A phenylalanine in the loop at the start of the target chain was the landmark of this site, which also took in a short helix and a second loop containing proline, glutamate and another phenylalanine. The target was a TPR repeat-containing protein from Methylacidiphilum, possibly a single domain of it, and the binder was a helical miniprotein of 93 residues. Nothing here was measured: every structure and every effect on binding is a prediction.

Target sequence: MGFTFSMTLNEFMDIIEKNDSPPEFLSPPLQALFFEKKGNWERAHRIVQRYEDKDCCWVHAFLHRKEGDISNSRYWYARAGKEAGEDFEAEWRSIALSLLGR

Starting binder: QRREEEERRERERRHELIRAFFRRAVDQLMEYAEEEGMTAEQAKEQGTREFNKYAGRARSPALREFFEELHPEVLAEIERQAAEQEARRRREQ

Here is the predicted structure of the unmutated complex.
Amino acid sequence: MGFTFSMTLNEFMDIIEKNDSPPEFLSPPLQALFFEKKGNWERAHRIVQRYEDKDCCWVHAFLHRKEGDISNSRYWYARAGKEAGEDFEAEWRSIALSLLGR
Amino acid sequence: QRREEEERRERERRHELIRAFFRRAVDQLMEYAEEEGMTAEQAKEQGTREFNKYAGRARSPALREFFEELHPEVLAEIERQAAEQEARRRREQ
């Protein structure tokens, strides 16, 4: 139980750079981050709205904050148990590292 | 035809990325296994549990087939590294 196969951020960024769509073996919140990094907000949002786990809630909150829907983003941050970051790129990276570490 | 070729190239690139990931992951598993004194069978069991977390998300037949072919390759590499570790331990006794 102590060891896991965890993807590094560099490996995830390579996948994003070299693919047009997220590989199926990525978890749903990672697939949403993939689409967001590609600039496809709508596909990212479509994924996370199907789930209510804390990881998807965090990505969902991030998406709404990035589009400027602050009240909606605050609802999803509360459900994720997270607070909004100020730098979008830094928060994206923080979410990704949190997901990839598990 | 041109679309089909591009889809084939993307699939091959994805498979290369997956292979590279698992190669690195096995290397790190075997470093951990050596530190913890795991047997080859224990390392293969752990490797299979971790492999299945990724393979279990594959929905397309082509990707499922790829993972089915990849799993024995992962196990073979774990076995190879375990044997190398055991040989090294015996030389250092």

With Arg13 changed to Ile and Glu50 to Met, the binder was predicted to bind more weakly. Ile13, in the first helix, rested against target Lys18, which the arginine had only grazed. In the second helix, Glu50 had lain against target Thr4 and Phe5 and hydrogen-bonded to the Phe5 backbone, whereas methionine kept only the Phe5 packing. The lost bond may have mattered, but the changes were not separated, and neither was kept.

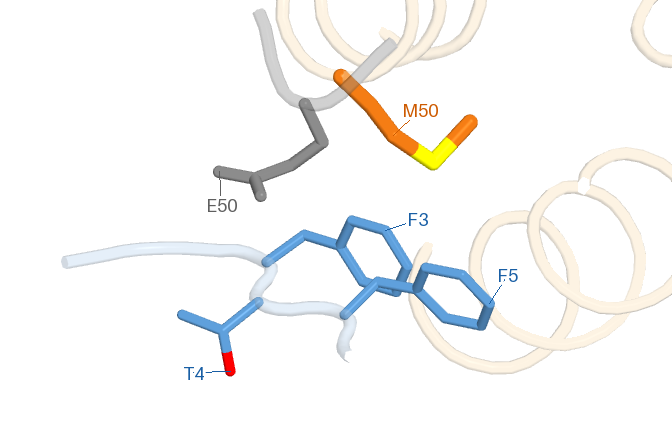
Glu50 to Met beside target Phe3, Thr4 and Phe5, with the old side chain gray, the new one orange and target residues blue. Each close-up shows one of several predicted models, with close polar atoms joined by dashes; some don't hold up in repeat predictions, and the text doesn't count them.

Changing Leu63 to Phe was expected to improve binding. In the third helix, leucine had touched target Glu24, and the larger ring reached Pro23 as well, while binder Phe21 picked up target Phe25. A broad, flat side chain probably covered this loop more fully. This variant became the best design so far.

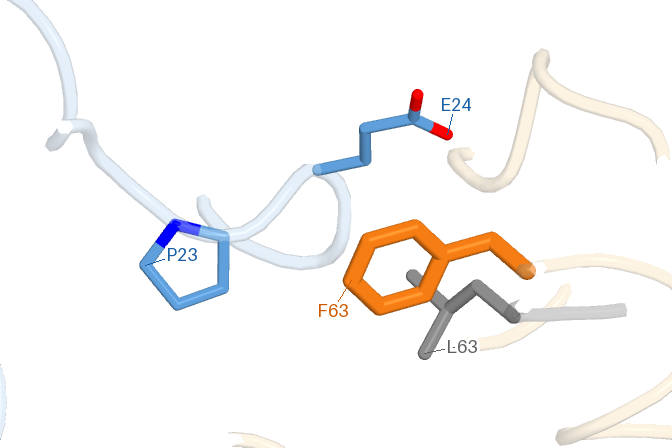
Leu63 to Phe with target Pro23 and Glu24.

The change from Gly47 to Met made the modelled hold far looser. This second-helix glycine had sat at the edge of target Phe5, yet methionine found no lasting contact, and binder Phe22 lost its own contact with Phe5. Perhaps the added bulk disturbed the surrounding packing. Glycine stayed.

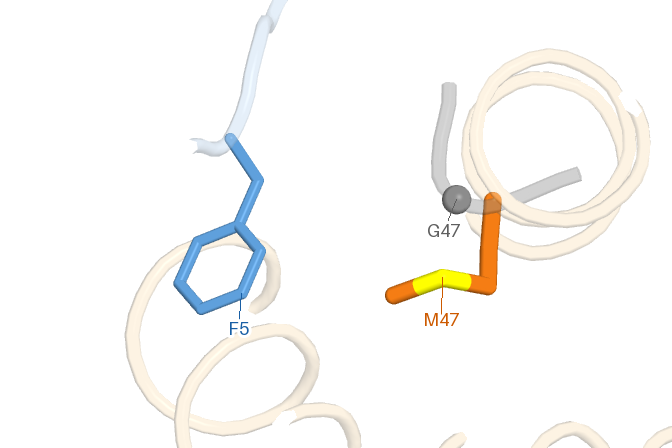
Gly47 to Met near target Phe5.

Swapping Tyr54 to Phe left predicted binding about level with the best design so far. The tyrosine, in the second helix, had hydrogen-bonded to the backbone of target Phe5 and leaned on Phe25. Phenylalanine gave up the bond but lay against both residues, which may have compensated in this setting. The change was not adopted.

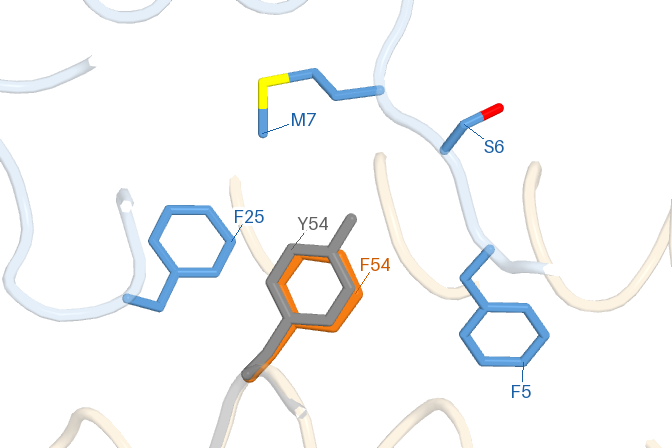
Tyr54 to Phe among target Phe5, Ser6, Met7 and Phe25.

Changing Phe22 to Arg and Tyr32 to His together was predicted to compromise binding severely. The original first-helix rings had met target Phe5 and Phe3, respectively. The variant could not be placed reliably on the target, so its contacts were unknown. A charge beside Phe5 was a plausible cause, though the histidine may have contributed. Both were dropped.

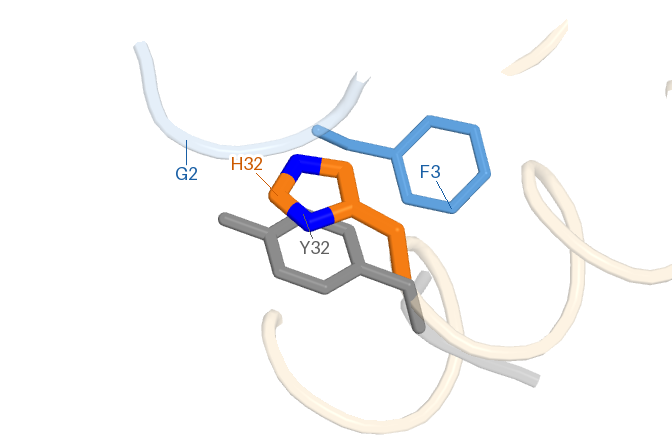
Tyr32 to His near target Gly2 and Phe3, with the variant laid onto the earlier design's pose.

With Leu17 changed to Ala and Tyr32 to Glu, the computed hold was looser. Leu17, in the first helix, had spanned target Asp14, Ile15 and Lys18, while alanine reached only Ile15. Glu32 still touched target Phe3, but a carboxylate is generally a poorer partner for that ring than tyrosine. Either change could have been responsible, and neither was carried forward.

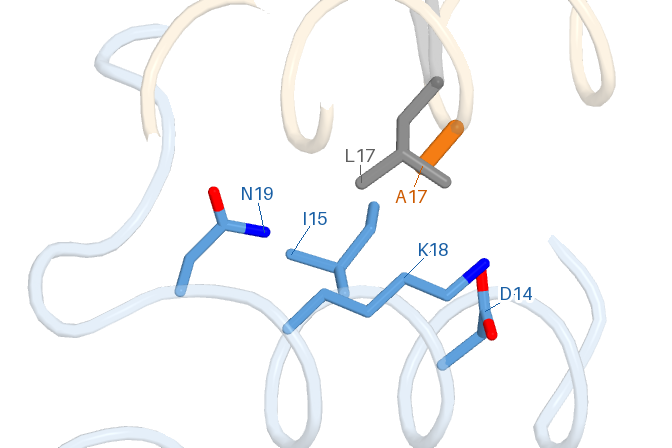
Leu17 to Ala facing target Asp14, Ile15, Lys18 and Asn19.

Swapping Tyr54 to Ala and Ser60 to Asn gave a far weaker binder in the prediction, with no dependable bound arrangement. Alanine removed the ring that had linked target Phe5 and Phe25. Ser60, in the loop after the second helix, had hydrogen-bonded to target Glu24 through both backbone and side chain, a geometry the longer asparagine might not reproduce. The blame could not be divided, and both original residues stayed.

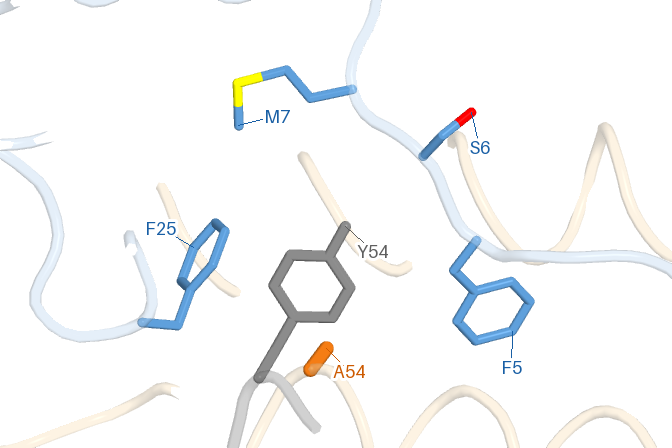
Tyr54 to Ala among target Phe5, Ser6, Met7 and Phe25.

Changing Arg13 to Gln would probably have left binding much as it was. Both side chains only brushed target Lys18, so the charge seemed to matter little in this design. Binder Glu10 no longer sat near the like charge of target Asp20, without evident benefit. Arginine was retained.

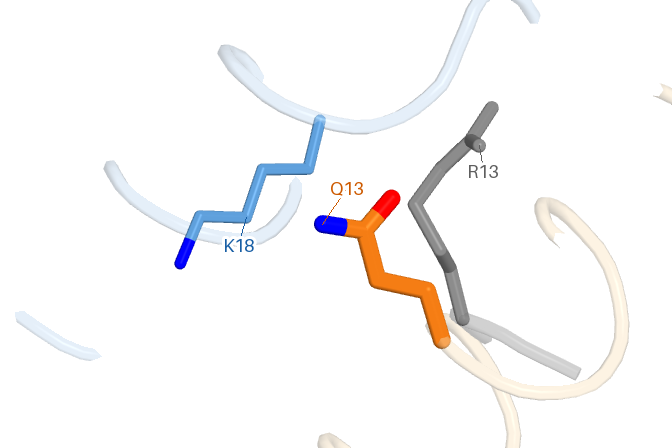
Arg13 to Gln near target Lys18.

The change from Leu17 to Ser tightened the predicted hold. Serine gave up leucine's contacts with target Asp14, Ile15 and Lys18 and hydrogen-bonded to Asn19 instead. The backbone of binder Arg14 also bonded to Asn19, and binder Ile18 reached target Pro23, although some packing elsewhere was lost. A small polar residue apparently let the first helix settle against the target's second loop, with a hydroxyl that the earlier alanine had lacked. This became the best design so far, carrying Ser17 and Phe63.

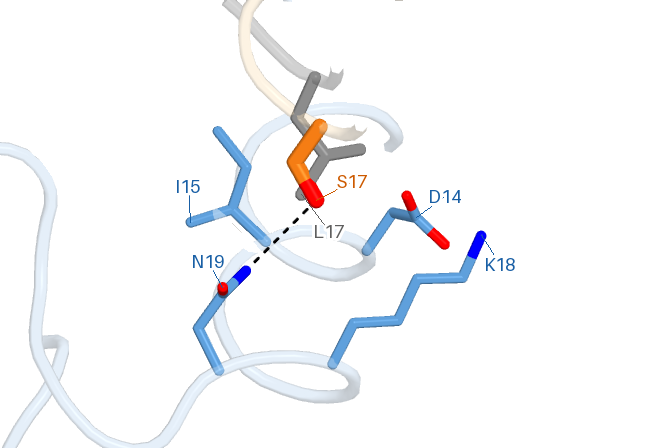
Leu17 to Ser facing target Asp14, Ile15, Lys18 and Asn19.

With Gln28 changed to Asn, the binder was predicted to bind about as well as before. Both amides lay against target Phe3 from the first helix, so the shorter reach seemed sufficient. Gln28 remained.

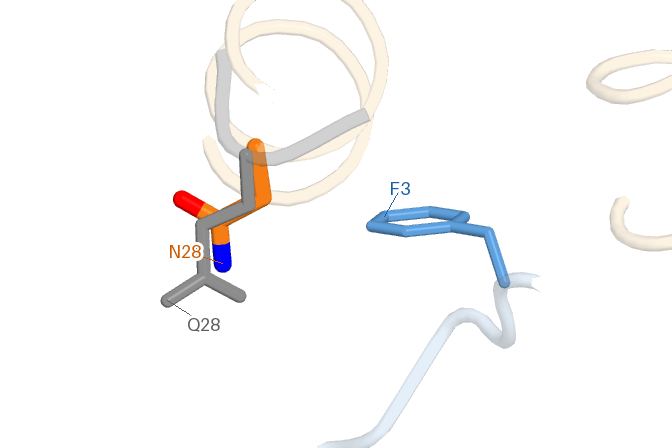
Gln28 to Asn beside target Phe3.

Changing Phe51 to Met was expected to leave binding essentially unaffected. This second-helix ring had scarcely met target Phe5, and methionine made no persistent contact. Binder Arg14 gained a salt bridge to target Glu24, while the backbones of binder Arg59 and Ser60 lost their bonds to it, perhaps an even trade. The change was not kept.

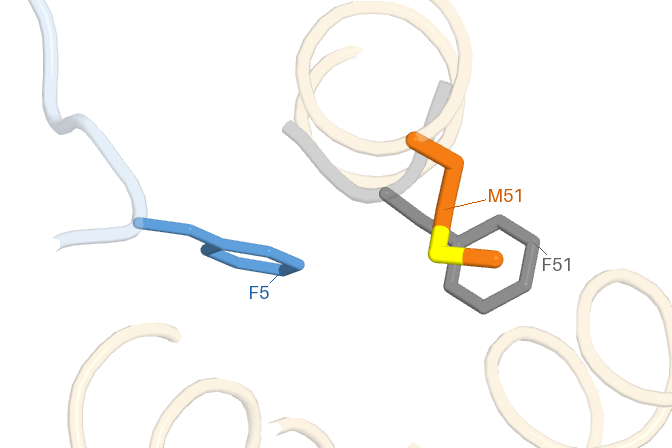
Phe51 to Met near target Phe5.

The paired changes Ala58 to Gly and Arg59 to Lys made the modelled hold tighter. In the binder's loop, position 58 still only skimmed target Glu24, and position 59 kept its backbone hydrogen bond to it. The contacts therefore did not explain the gain. Glycine may have eased the loop's shape, but neither change was tried alone. Both joined the best design so far.

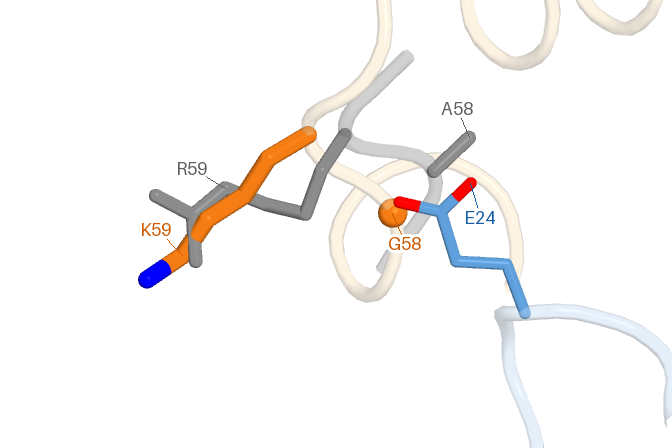
Arg59 to Lys and Ala58 to Gly beside target Glu24.

Swapping Val26 to Phe and Arg57 to Tyr produced a much weaker predicted binder. Val26, in the first helix, had been marginally in touch with target Phe5, and the larger ring found no stable partner on the target. Arg57, in the second helix, had lain against target Phe25, which tyrosine hardly reached. Binder Phe22 also lost Phe5. Crowding, the loss of arginine's fit against a ring, or both could have been the cause, and the pair was discarded.

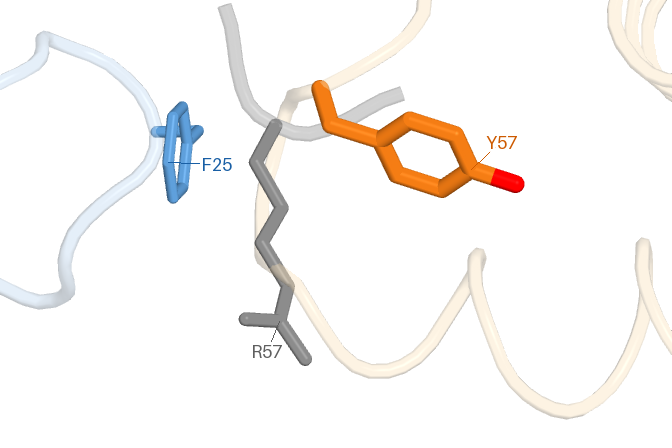
Arg57 to Tyr near target Phe25.

Changing Tyr54 to Phe, now in the design with Ser17, Gly58 and Lys59, was predicted to impair binding greatly. The ring touched more of the target, adding Ser6, Met7 and Leu26 to Phe5 and Phe25, but the bond to the Phe5 backbone vanished, as did that from binder Glu10 to the target Ser21 backbone. Since the same change had been neutral earlier, the hydroxyl's value seemed to depend on how the rest of the binder sat. Tyrosine stayed.

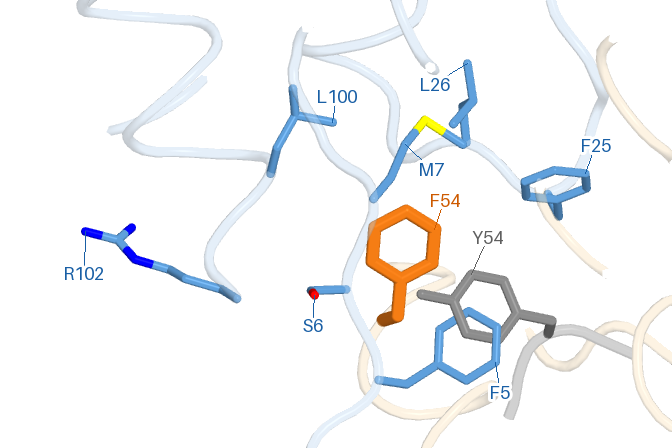
Tyr54 to Phe near target Phe5, Ser6, Met7, Phe25 and Leu26, with the old binder laid onto the new pose.

The change from Phe21 to Lys left the computed hold far looser. From the first helix, phenylalanine had covered target Ser6 and Met7, while lysine kept only Met7. Binder Glu10 and Arg13 also lost their bonds to the target backbone. A flexible, charged side chain probably supported this helix less well than the ring, which was retained.

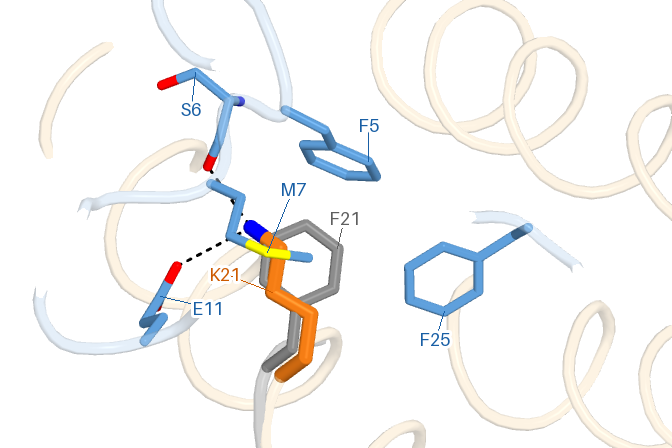
Phe21 to Lys among target Phe5, Ser6, Met7, Glu11 and Phe25.

With Phe63 changed to Tyr, predicted binding stayed about the same. Either ring lay against target Glu24 and Phe25, so the hydroxyl appeared to be tolerated, although binder Ser60 lost its backbone bond to Glu24. Phenylalanine was kept.

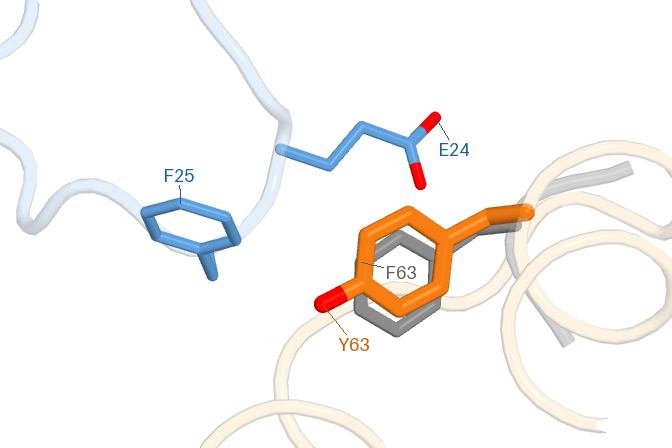
Phe63 to Tyr beside target Glu24 and Phe25.

The best design overall carried Leu17 to Ser, Ala58 to Gly, Arg59 to Lys and Leu63 to Phe. It was predicted to bind far better than the starting binder, with a confidently modelled interface.

Final binder: QRREEEERRERERRHESIRAFFRRAVDQLMEYAEEEGMTAEQAKEQGTREFNKYAGRGKSPAFREFFEELHPEVLAEIERQAAEQEARRRREQ

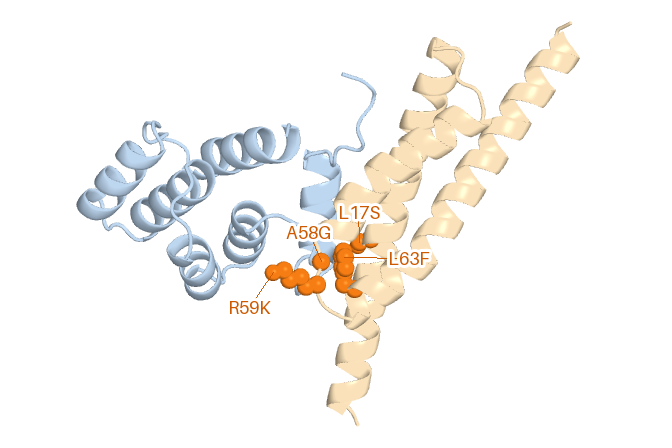
The whole final complex, with the target pale blue, the binder pale orange and side chains that differ from the start as orange spheres.

For this target, the predictions favored nonpolar cover for its phenylalanines, combined with hydrogen bonds to its loops. Binder Phe22, Ala25, Leu29 and Tyr32 covered target Phe3 and Phe5, while Gln46, Glu50 and Tyr54 bonded to their backbone. Binder Phe21 lay over target Ser6 and Met7, and Arg24 paired with target Glu11. Around target Phe25 sat binder Ile18, Tyr54, Arg57, Phe63 and Phe67.

The modelled preferences were for a small hydroxyl-bearing residue at binder position 17 to meet target Asn19, an aromatic ring at 63, tyrosine at 54 in the improved design, and a Gly58, Lys59, Ser60 loop beside target Glu24. Positions 13, 28 and 51 tolerated the single changes tried. The predictions argued against bulk at 47 and lysine at 21 and, less certainly because those changes came in pairs, against bulk at 26, charge at 22 or 32, and replacing Glu50 or Arg57.